Engineer: A phenylalanine sits amid the helical face of our target, a toxin from Gammaproteobacteria. How does the starting minibinder meet it?

Target: MKYQLTEDADRDVKEILAYSVKSFGVAQTENYFEALKKCIELLADNPNMGNSAEDILPEYLRFPHESHIIFYKNLSSSILVVRILHERMDPKLHLKK

Starting binder: MAETREERRKRYKRSKERTFAELAIDLAREAIALAKESGDEELAREARRVARRAVRFYKREVYEKGVDVSYDPDEIAEELLKELR

Predicted structure:
């Protein structure tokens, strides 16, 4: 099963990695990166693992990972990762219509 | 005006396929920058290790899986490994 990241989700990950390298160092950040990659690959293989996020936007699903929440859509043969937001952020302020 | 199936497909193509191949290179760049800024030999060793793994992963994604990427794999490999010498 394939996955894709939107431009916004790609930017989210870049910001997380940059912050994490400065705050926690290289080794911990590489571990986080690998875990995130595996998590998204697992979601691509099992799109129904996420919980509904329809209260925010139609067709959205969410899955918690570490201190972040992965927001994605199921596109039948792939998933589209729309955002990866810190668990304390308000998703309504950060998800596009 | 509802978006058609064809318009939806075009929108996703314009977003470009974005995968972890390019993000791995970004991580390597961040690690190299930290190591250079700090002068820490342990961080430099870690940055070299991360960069080599990122280049290997990137080449596999491009040459074996055909992932659409922004950089020529051989050029990005040379760039990163040059900074580690």
């Amino acid at each position: 099963m394939k996955y894709q990241l939107t431009e916004d989700a790609d930017r989210d990950v870049k910001e997380i990695l940059a912050y994490s390298v400065k705050s926690f160092g290289v080794a911990q950040t590489e571990n986080y990166f690998e875990a995130l990659k595996k998590c998204i690959e697992l979601l691509a293989d099992n799109p129904n693992m996420g919980n509904s996020a329809e209260d925010i936007l139609p067709e959205y699903l969410r899955f918690p990972h570490e201190s972040h929440i992965i927001f994605y859509k199921n596109l039948s043969s792939s998933i589209l990762v729309v955002r990866i937001l810190h668990e304390r952020m308000d998703p309504k302020l950060h998800l596009k219509k | 005006m509802a978006e058609t199936r064809e318009e939806r497909r075009k929108r996703y193509k314009r977003s470009k396929e974005r995968t972890f191949a390019e993000l791995a290179i970004d991580l390597a760049r961040e690690a190299i920058a930290l190591a250079k800024e700090s002068g820490d030999e342990e961080l430099a060793r870690e940055a070299r290790r991360v960069a080599r793994r990122a280049v290997r992963f990137y080449k596999r994604e491009v040459y074996e899986k055909g992932v659409d990427v922004s950089y020529d794999p051989d050029e990005i490999a040379e760039e990163l490994l040059k900074e580690l010498r």

Analyst: That is target Phe33, and binder Phe20, Leu23, Ala24 and Leu27, all in helix 2, gather around it. The preceding loop meets a target strand, while helix 3 reaches target Val26, Glu30 and Lys37. All structures and binding effects here come from prediction, not laboratory measurement.

Engineer: Does Phe20→Trp/Leu27→Phe/Glu30→Thr/Val50→Lys retain less affinity than the starting design?

Analyst: Yes, it is predicted to retain less. Trp20 keeps the old packing but loses a backbone hydrogen bond to target Tyr3, and Thr30 lets go of target Val21. Phe27 reaches further and Lys50 trades packing for a salt bridge with target Glu30, apparently without compensating.

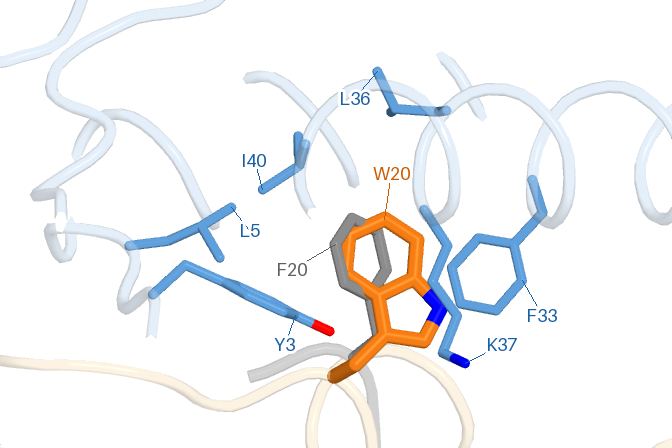
Phe20→Trp beside target Tyr3, Phe33 and Ile40, with the old side chain gray, the new one orange and target residues blue. The close-ups each come from a single predicted structure, whose polar contacts are dashed; the text goes by what most predictions agree on, which may be fewer bonds.

Engineer: What does Ala24→Ile/Leu34→Tyr/Ala47→Tyr/Phe57→Tyr do to complex formation?

Analyst: It is predicted to be strongly disfavoured, with no reliable placement of the binder. Ala24 lies against target Phe33 and Leu34 against target Val21, so larger side chains may crowd the interface.

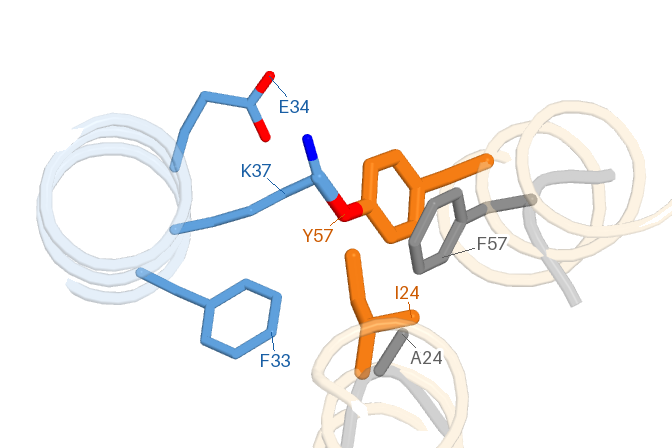
Phe57→Tyr and Ala24→Ile with target Phe33, Glu34 and Lys37.

Engineer: Say we introduce Leu23→Phe/Leu43→Phe/Glu46→Asp/Arg53→Trp. Gain, loss or no real change?

Analyst: A large predicted loss. Phe23 adds contact with target Leu5 and Asp10, but binder Arg18 loses its backbone hydrogen bond to that leucine. Trp53 replaces a salt bridge to target Glu30 with packing. The added bulk may cost more in polar bonds than it returns.

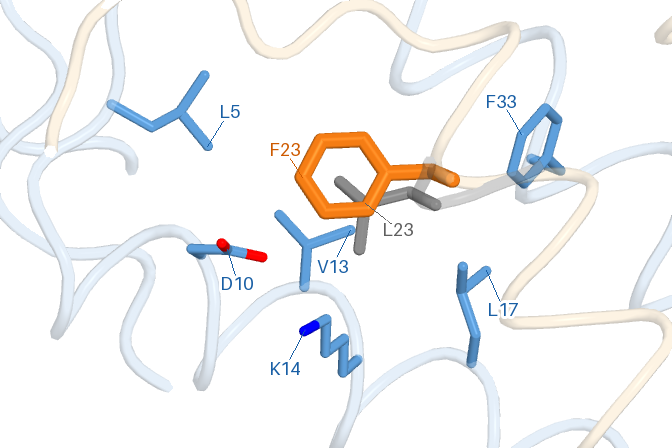
Leu23→Phe among target Leu5, Asp10, Val13, Lys14 and Phe33.

Engineer: Does Arg18→Phe/Asp26→Asn/Leu34→Val/Arg53→Trp hold the target more weakly?

Analyst: Yes, weaker binding is predicted. The original salt bridges to target Asp10, Lys14 and Glu30 go, along with backbone hydrogen bonds to the strand, and the shorter Val34 only grazes target Val21. New salt bridges from binder Arg49 and Glu61 seem insufficient.

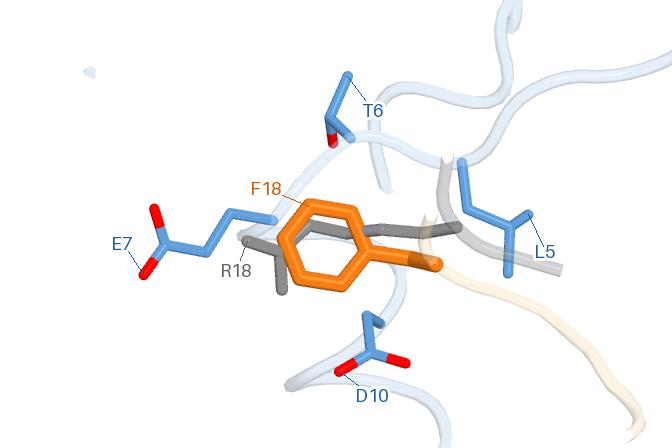
Arg18→Phe beside target Leu5, Thr6, Glu7 and Asp10.

Engineer: How does the complex fare with Tyr12→Ile/Leu23→Asp/Leu34→Tyr/Glu46→Tyr?

Analyst: It is predicted to form far less readily, and no trustworthy pose emerges. Leu23 normally nestles against target Val13, Lys14 and Phe33. Burying a carboxylate in that largely nonpolar spot is a plausible cause.

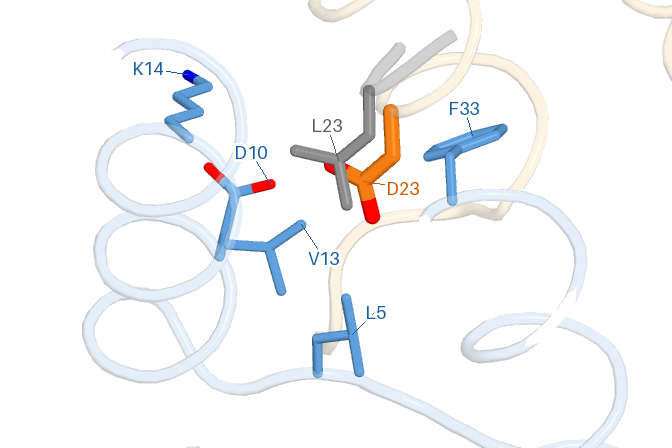
Leu23→Asp near target Val13, Lys14 and Phe33, with the mutant laid onto the earlier pose.

Engineer: Gain or loss from Arg18→His/Phe20→Tyr/Leu27→Phe/Ala31→Lys?

Analyst: A heavy predicted loss, with the binder's position uncertain. Tyr20 would bring a hydroxyl toward target Leu36 and Ile40, and Lys31 would put a long, charged chain where alanine meets target Val26. Either could be a poor fit.

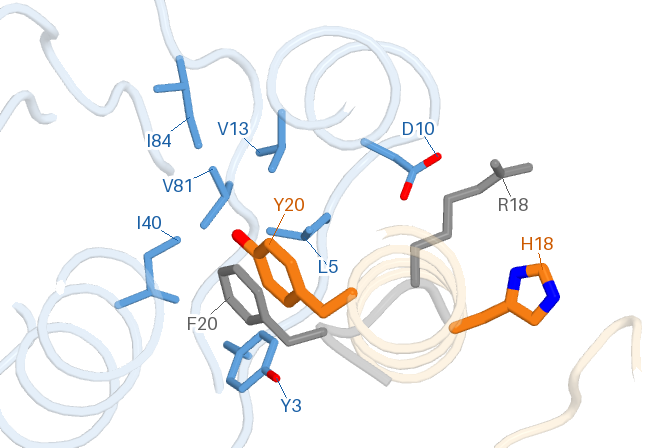
Phe20→Tyr and Arg18→His near target Tyr3, Leu5, Asp10 and Ile40, with the mutant laid onto the earlier pose.

Engineer: Is affinity lower with Arg18→Met/Leu34→Pro/Leu43→Phe/Glu46→Lys?

Analyst: Yes, it is predicted to be much lower, without a dependable binding mode. Proline lacks the backbone hydrogen a helix needs, so Pro34 may distort helix 2 where it meets target Val21. The other mutations cannot be judged separately.

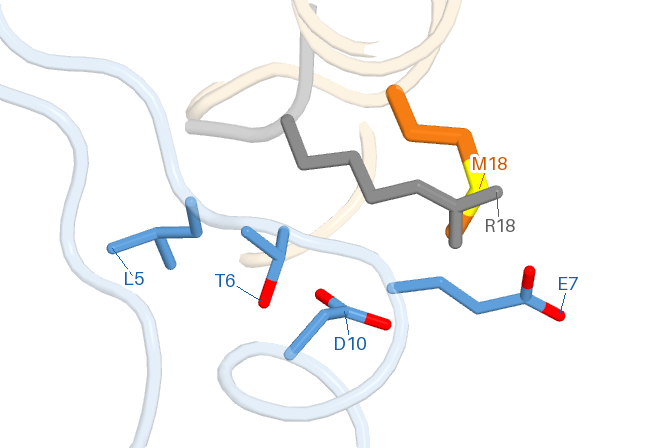
Arg18→Met near target Leu5, Glu7 and Asp10, with the mutant laid onto the earlier pose.

Engineer: What is the outlook for complex formation with Arg18→Met/Asp26→Phe/Glu30→Gln/Arg56→Lys?

Analyst: It is predicted to be favoured, making this the best design so far, and all four mutations carry forward. Phe26 gives up aspartate's salt bridge but lies against target Lys14 and Leu17. Met18 keeps arginine's packing without its polar bonds, Gln30 still covers target Ala18 and Val21, and Lys56 has no steady contact. Covering that leucine may outweigh the lost charge pairs, though no mutation is isolated.

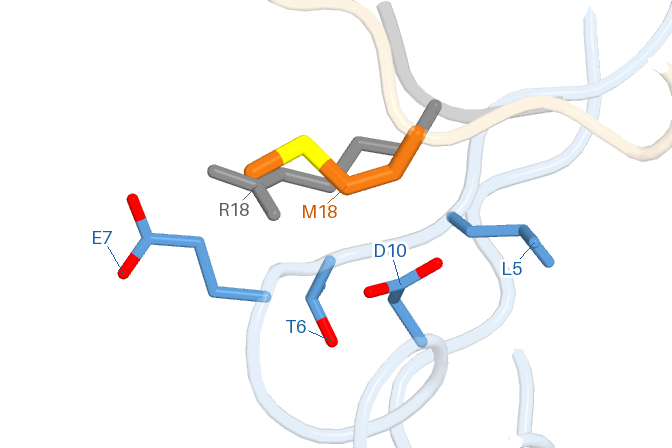
Arg18→Met beside target Leu5, Thr6, Glu7 and Asp10.

Engineer: Suppose we add Phe26→Arg/Arg53→Trp/Phe57→Tyr/Glu61→Arg. Which way does binding move?

Analyst: Sharply down in the prediction, with no convincing pose. Arg26 would replace the ring on target Leu17 with a positive charge near target Lys14, and Trp53 cannot form arginine's salt bridge to target Glu30.

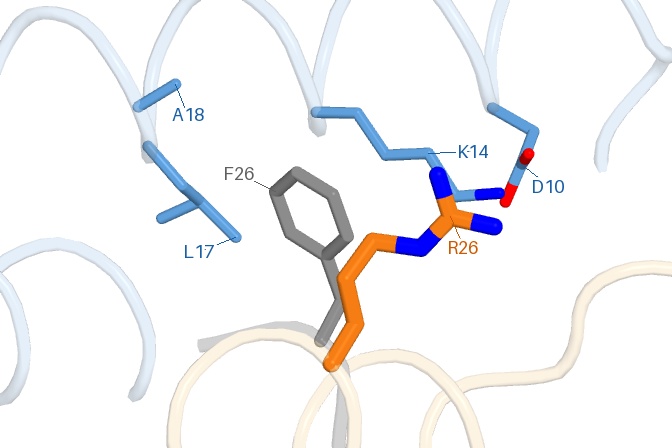
Phe26→Arg near target Lys14, Leu17 and Ala18, with the mutant laid onto the earlier pose.

Engineer: Does Leu23→Ile/Leu27→Arg/Glu46→Val/Glu61→Gln retain less affinity than the best design so far?

Analyst: Yes, far less is predicted, and the docking is unreliable. Both leucines pack around target Phe33 in the starting design. Arginine brings charge to that patch, while isoleucine branches nearer the backbone and may fit differently.

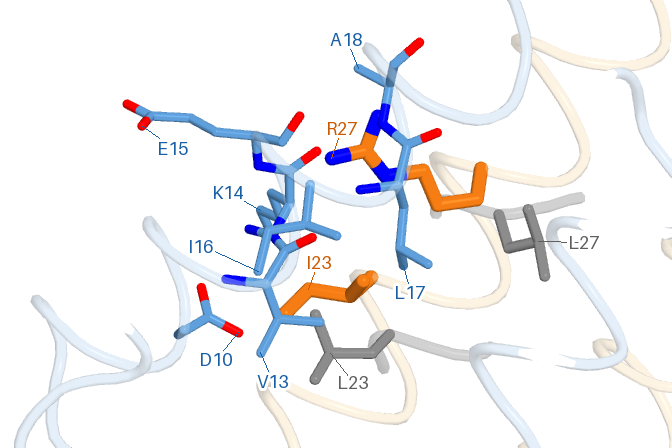
Leu27→Arg and Leu23→Ile near target Val13, Lys14 and Leu17, with the mutant laid onto the earlier pose.

Engineer: And complex formation with Phe20→Ile/Leu27→Gln/Glu61→Asp/Val67→Ile?

Analyst: It is predicted to be strongly disfavoured, again without a credible pose. Binder positions 61 and 67 have no steady contact to lose, so I suspect the shorter Ile20 and polar Gln27, both beside target Phe33.

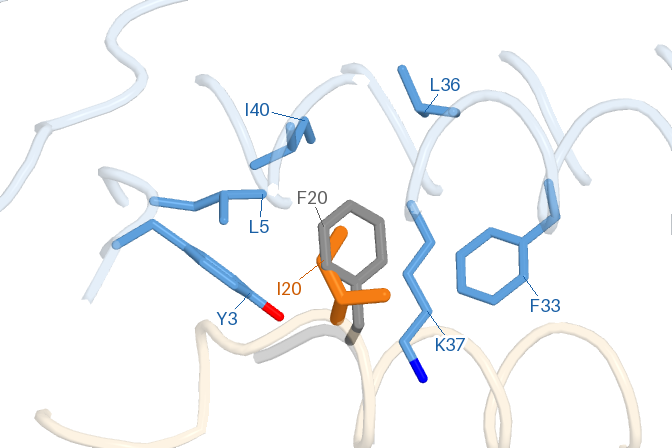
Phe20→Ile with target Tyr3, Phe33, Leu36 and Ile40.

Engineer: Would Glu17→Ile/Glu46→Tyr/Val50→Tyr/Arg53→Tyr bring a gain or a loss?

Analyst: A large predicted loss. Tyr46 and Tyr53 make hydrogen bonds to target Glu30 and Glu34 respectively, but the Arg53 salt bridge disappears and position 50 no longer packs against target Val26. The contacts don't explain so large a drop.

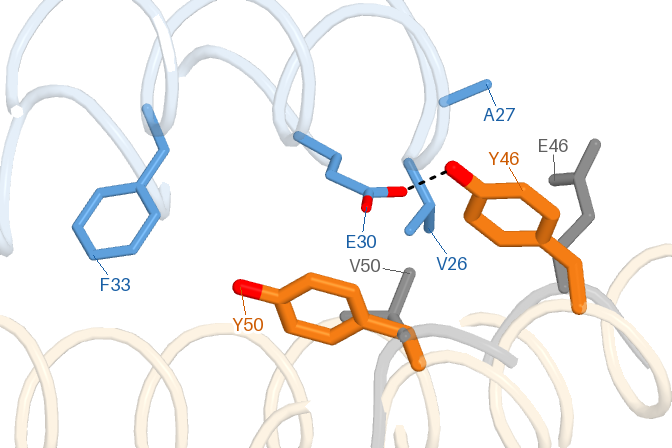
Glu46→Tyr and Val50→Tyr beside target Val26, Ala27, Glu30 and Phe33.

Engineer: Does Glu17→Ile/Phe20→Tyr/Leu23→Asn/Glu61→Asp weaken the hold?

Analyst: Yes, greatly, according to the prediction, which cannot place the binder reliably. Tyr20 and Asn23 both add polar groups to the nonpolar surface around target Phe33, where they may shed water without finding partners.

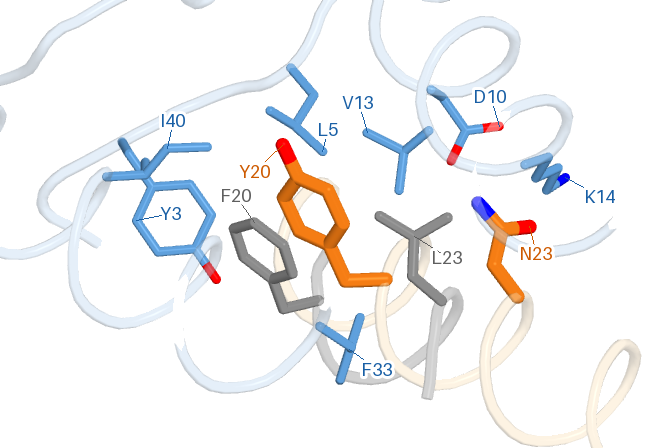
Leu23→Asn and Phe20→Tyr near target Tyr3, Val13, Phe33 and Ile40, with the mutant laid onto the earlier pose.

Engineer: How does Phe20→Leu/Glu46→Leu/Phe57→Tyr/Glu61→Arg affect complex formation?

Analyst: It is predicted to be disfavoured. Leu20 picks up target Leu5 but loses Phe33 and Leu36, and binder Met18 loses packing along the strand. A new hydrogen bond from Tyr57 to target Tyr3 apparently cannot make up for that.

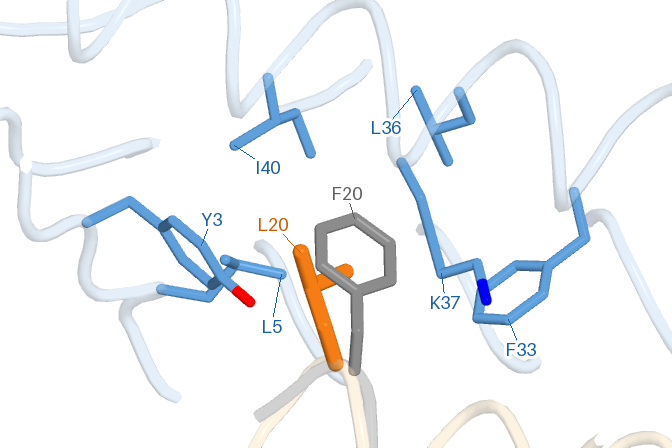
Phe20→Leu among target Tyr3, Leu5, Phe33, Leu36 and Ile40.

Engineer: Say we build in Glu17→Thr/Phe20→Met/Leu43→Val/Tyr71→Gly. Gain, loss or neither?

Analyst: A predicted gain, so these mutations carry forward into the new best design so far. Thr17 hydrogen-bonds to target Gln4, where glutamate had no steady contact, and Met18 regains the backbone bond to target Leu5. Flexible Met20 loses target Ile40 but keeps Tyr3, Phe33, Leu36 and Lys37. Val43 and Gly71 make no steady contact. Better pairing with the strand may explain the gain, but the credit cannot be divided.

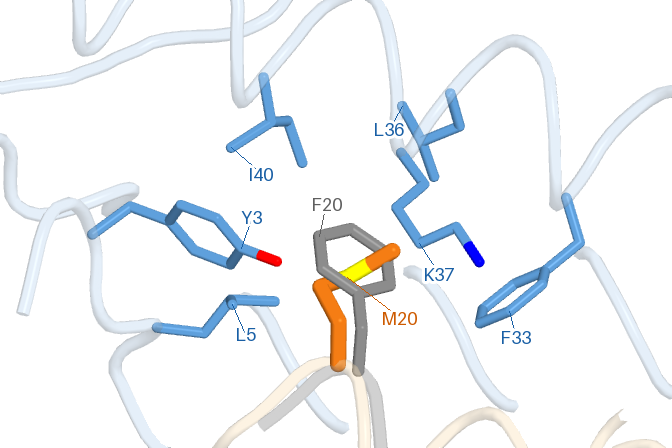
Phe20→Met among target Tyr3, Phe33, Leu36, Lys37 and Ile40.

Engineer: Does Ser15→Ala/Lys16→Ser/Thr17→Ser/Ala47→Val retain less affinity?

Analyst: Yes, less is predicted. Ser17 keeps a hydroxyl yet loses both the hydrogen bond and the packing with target Gln4, and the light contacts of binder positions 15 and 16 vanish. Val47 meets target Val26, while binder Glu46 shifts to target Ala27. A looser hold on the strand is the likely cost.

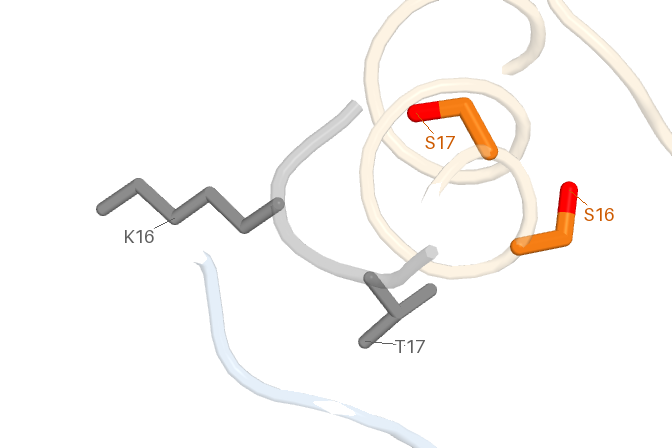
Thr17→Ser and Lys16→Ser, with the old binder laid onto the new pose and no target residue close enough to draw.

Engineer: Which design comes out best overall?

Analyst: The one combining Arg18→Met/Asp26→Phe/Glu30→Gln/Arg56→Lys with Glu17→Thr/Phe20→Met/Leu43→Val/Tyr71→Gly. It is predicted to bind better than the start, with a confidently modelled interface.

Final binder: MAETREERRKRYKRSKTMTMAELAIFLARQAIALAKESGDEEVAREARRVARRAVKFYKREVYEKGVDVSGDPDEIAEELLKELR

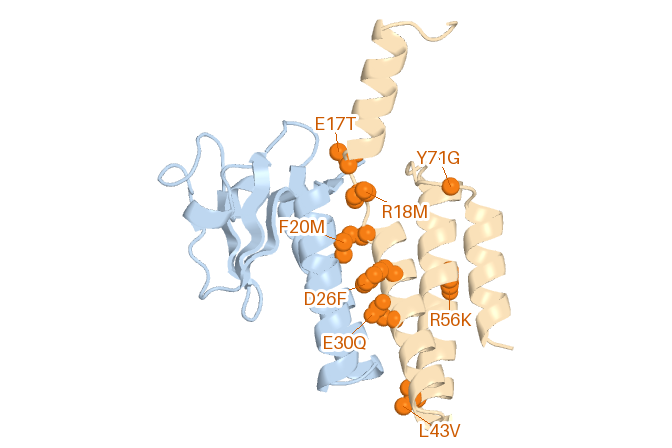
The whole final complex, with the target pale blue, the binder pale orange and side chains that differ from the start as orange spheres.

Engineer: So what does this target want from a binder?

Analyst: The predictions favour a nonpolar helix face anchored by polar bonds at its edges. Binder Met20, Ala24 and Leu27 surround target Phe33, Leu23 covers target Val13 and Lys14, Phe26 reaches target Leu17, and Leu34 meets target Val21. Uncharged Gln30 rests on target Ala18. In the loop, they favour Thr17 bonding to target Gln4 and the backbone of Met18 pairing with target Leu5. In helix 3, they favour keeping Glu46 and Val50 against target Val26, Arg53 paired with target Glu30, and Phe57 along target Lys37.

They argue against polar or charged groups at binder positions 23 and 27, larger rings at 20, proline in helix 2, and aromatic replacements for Arg53. Since mutations always come in groups, each preference is an inference, and extra contacts alone are no guarantee of better predicted binding.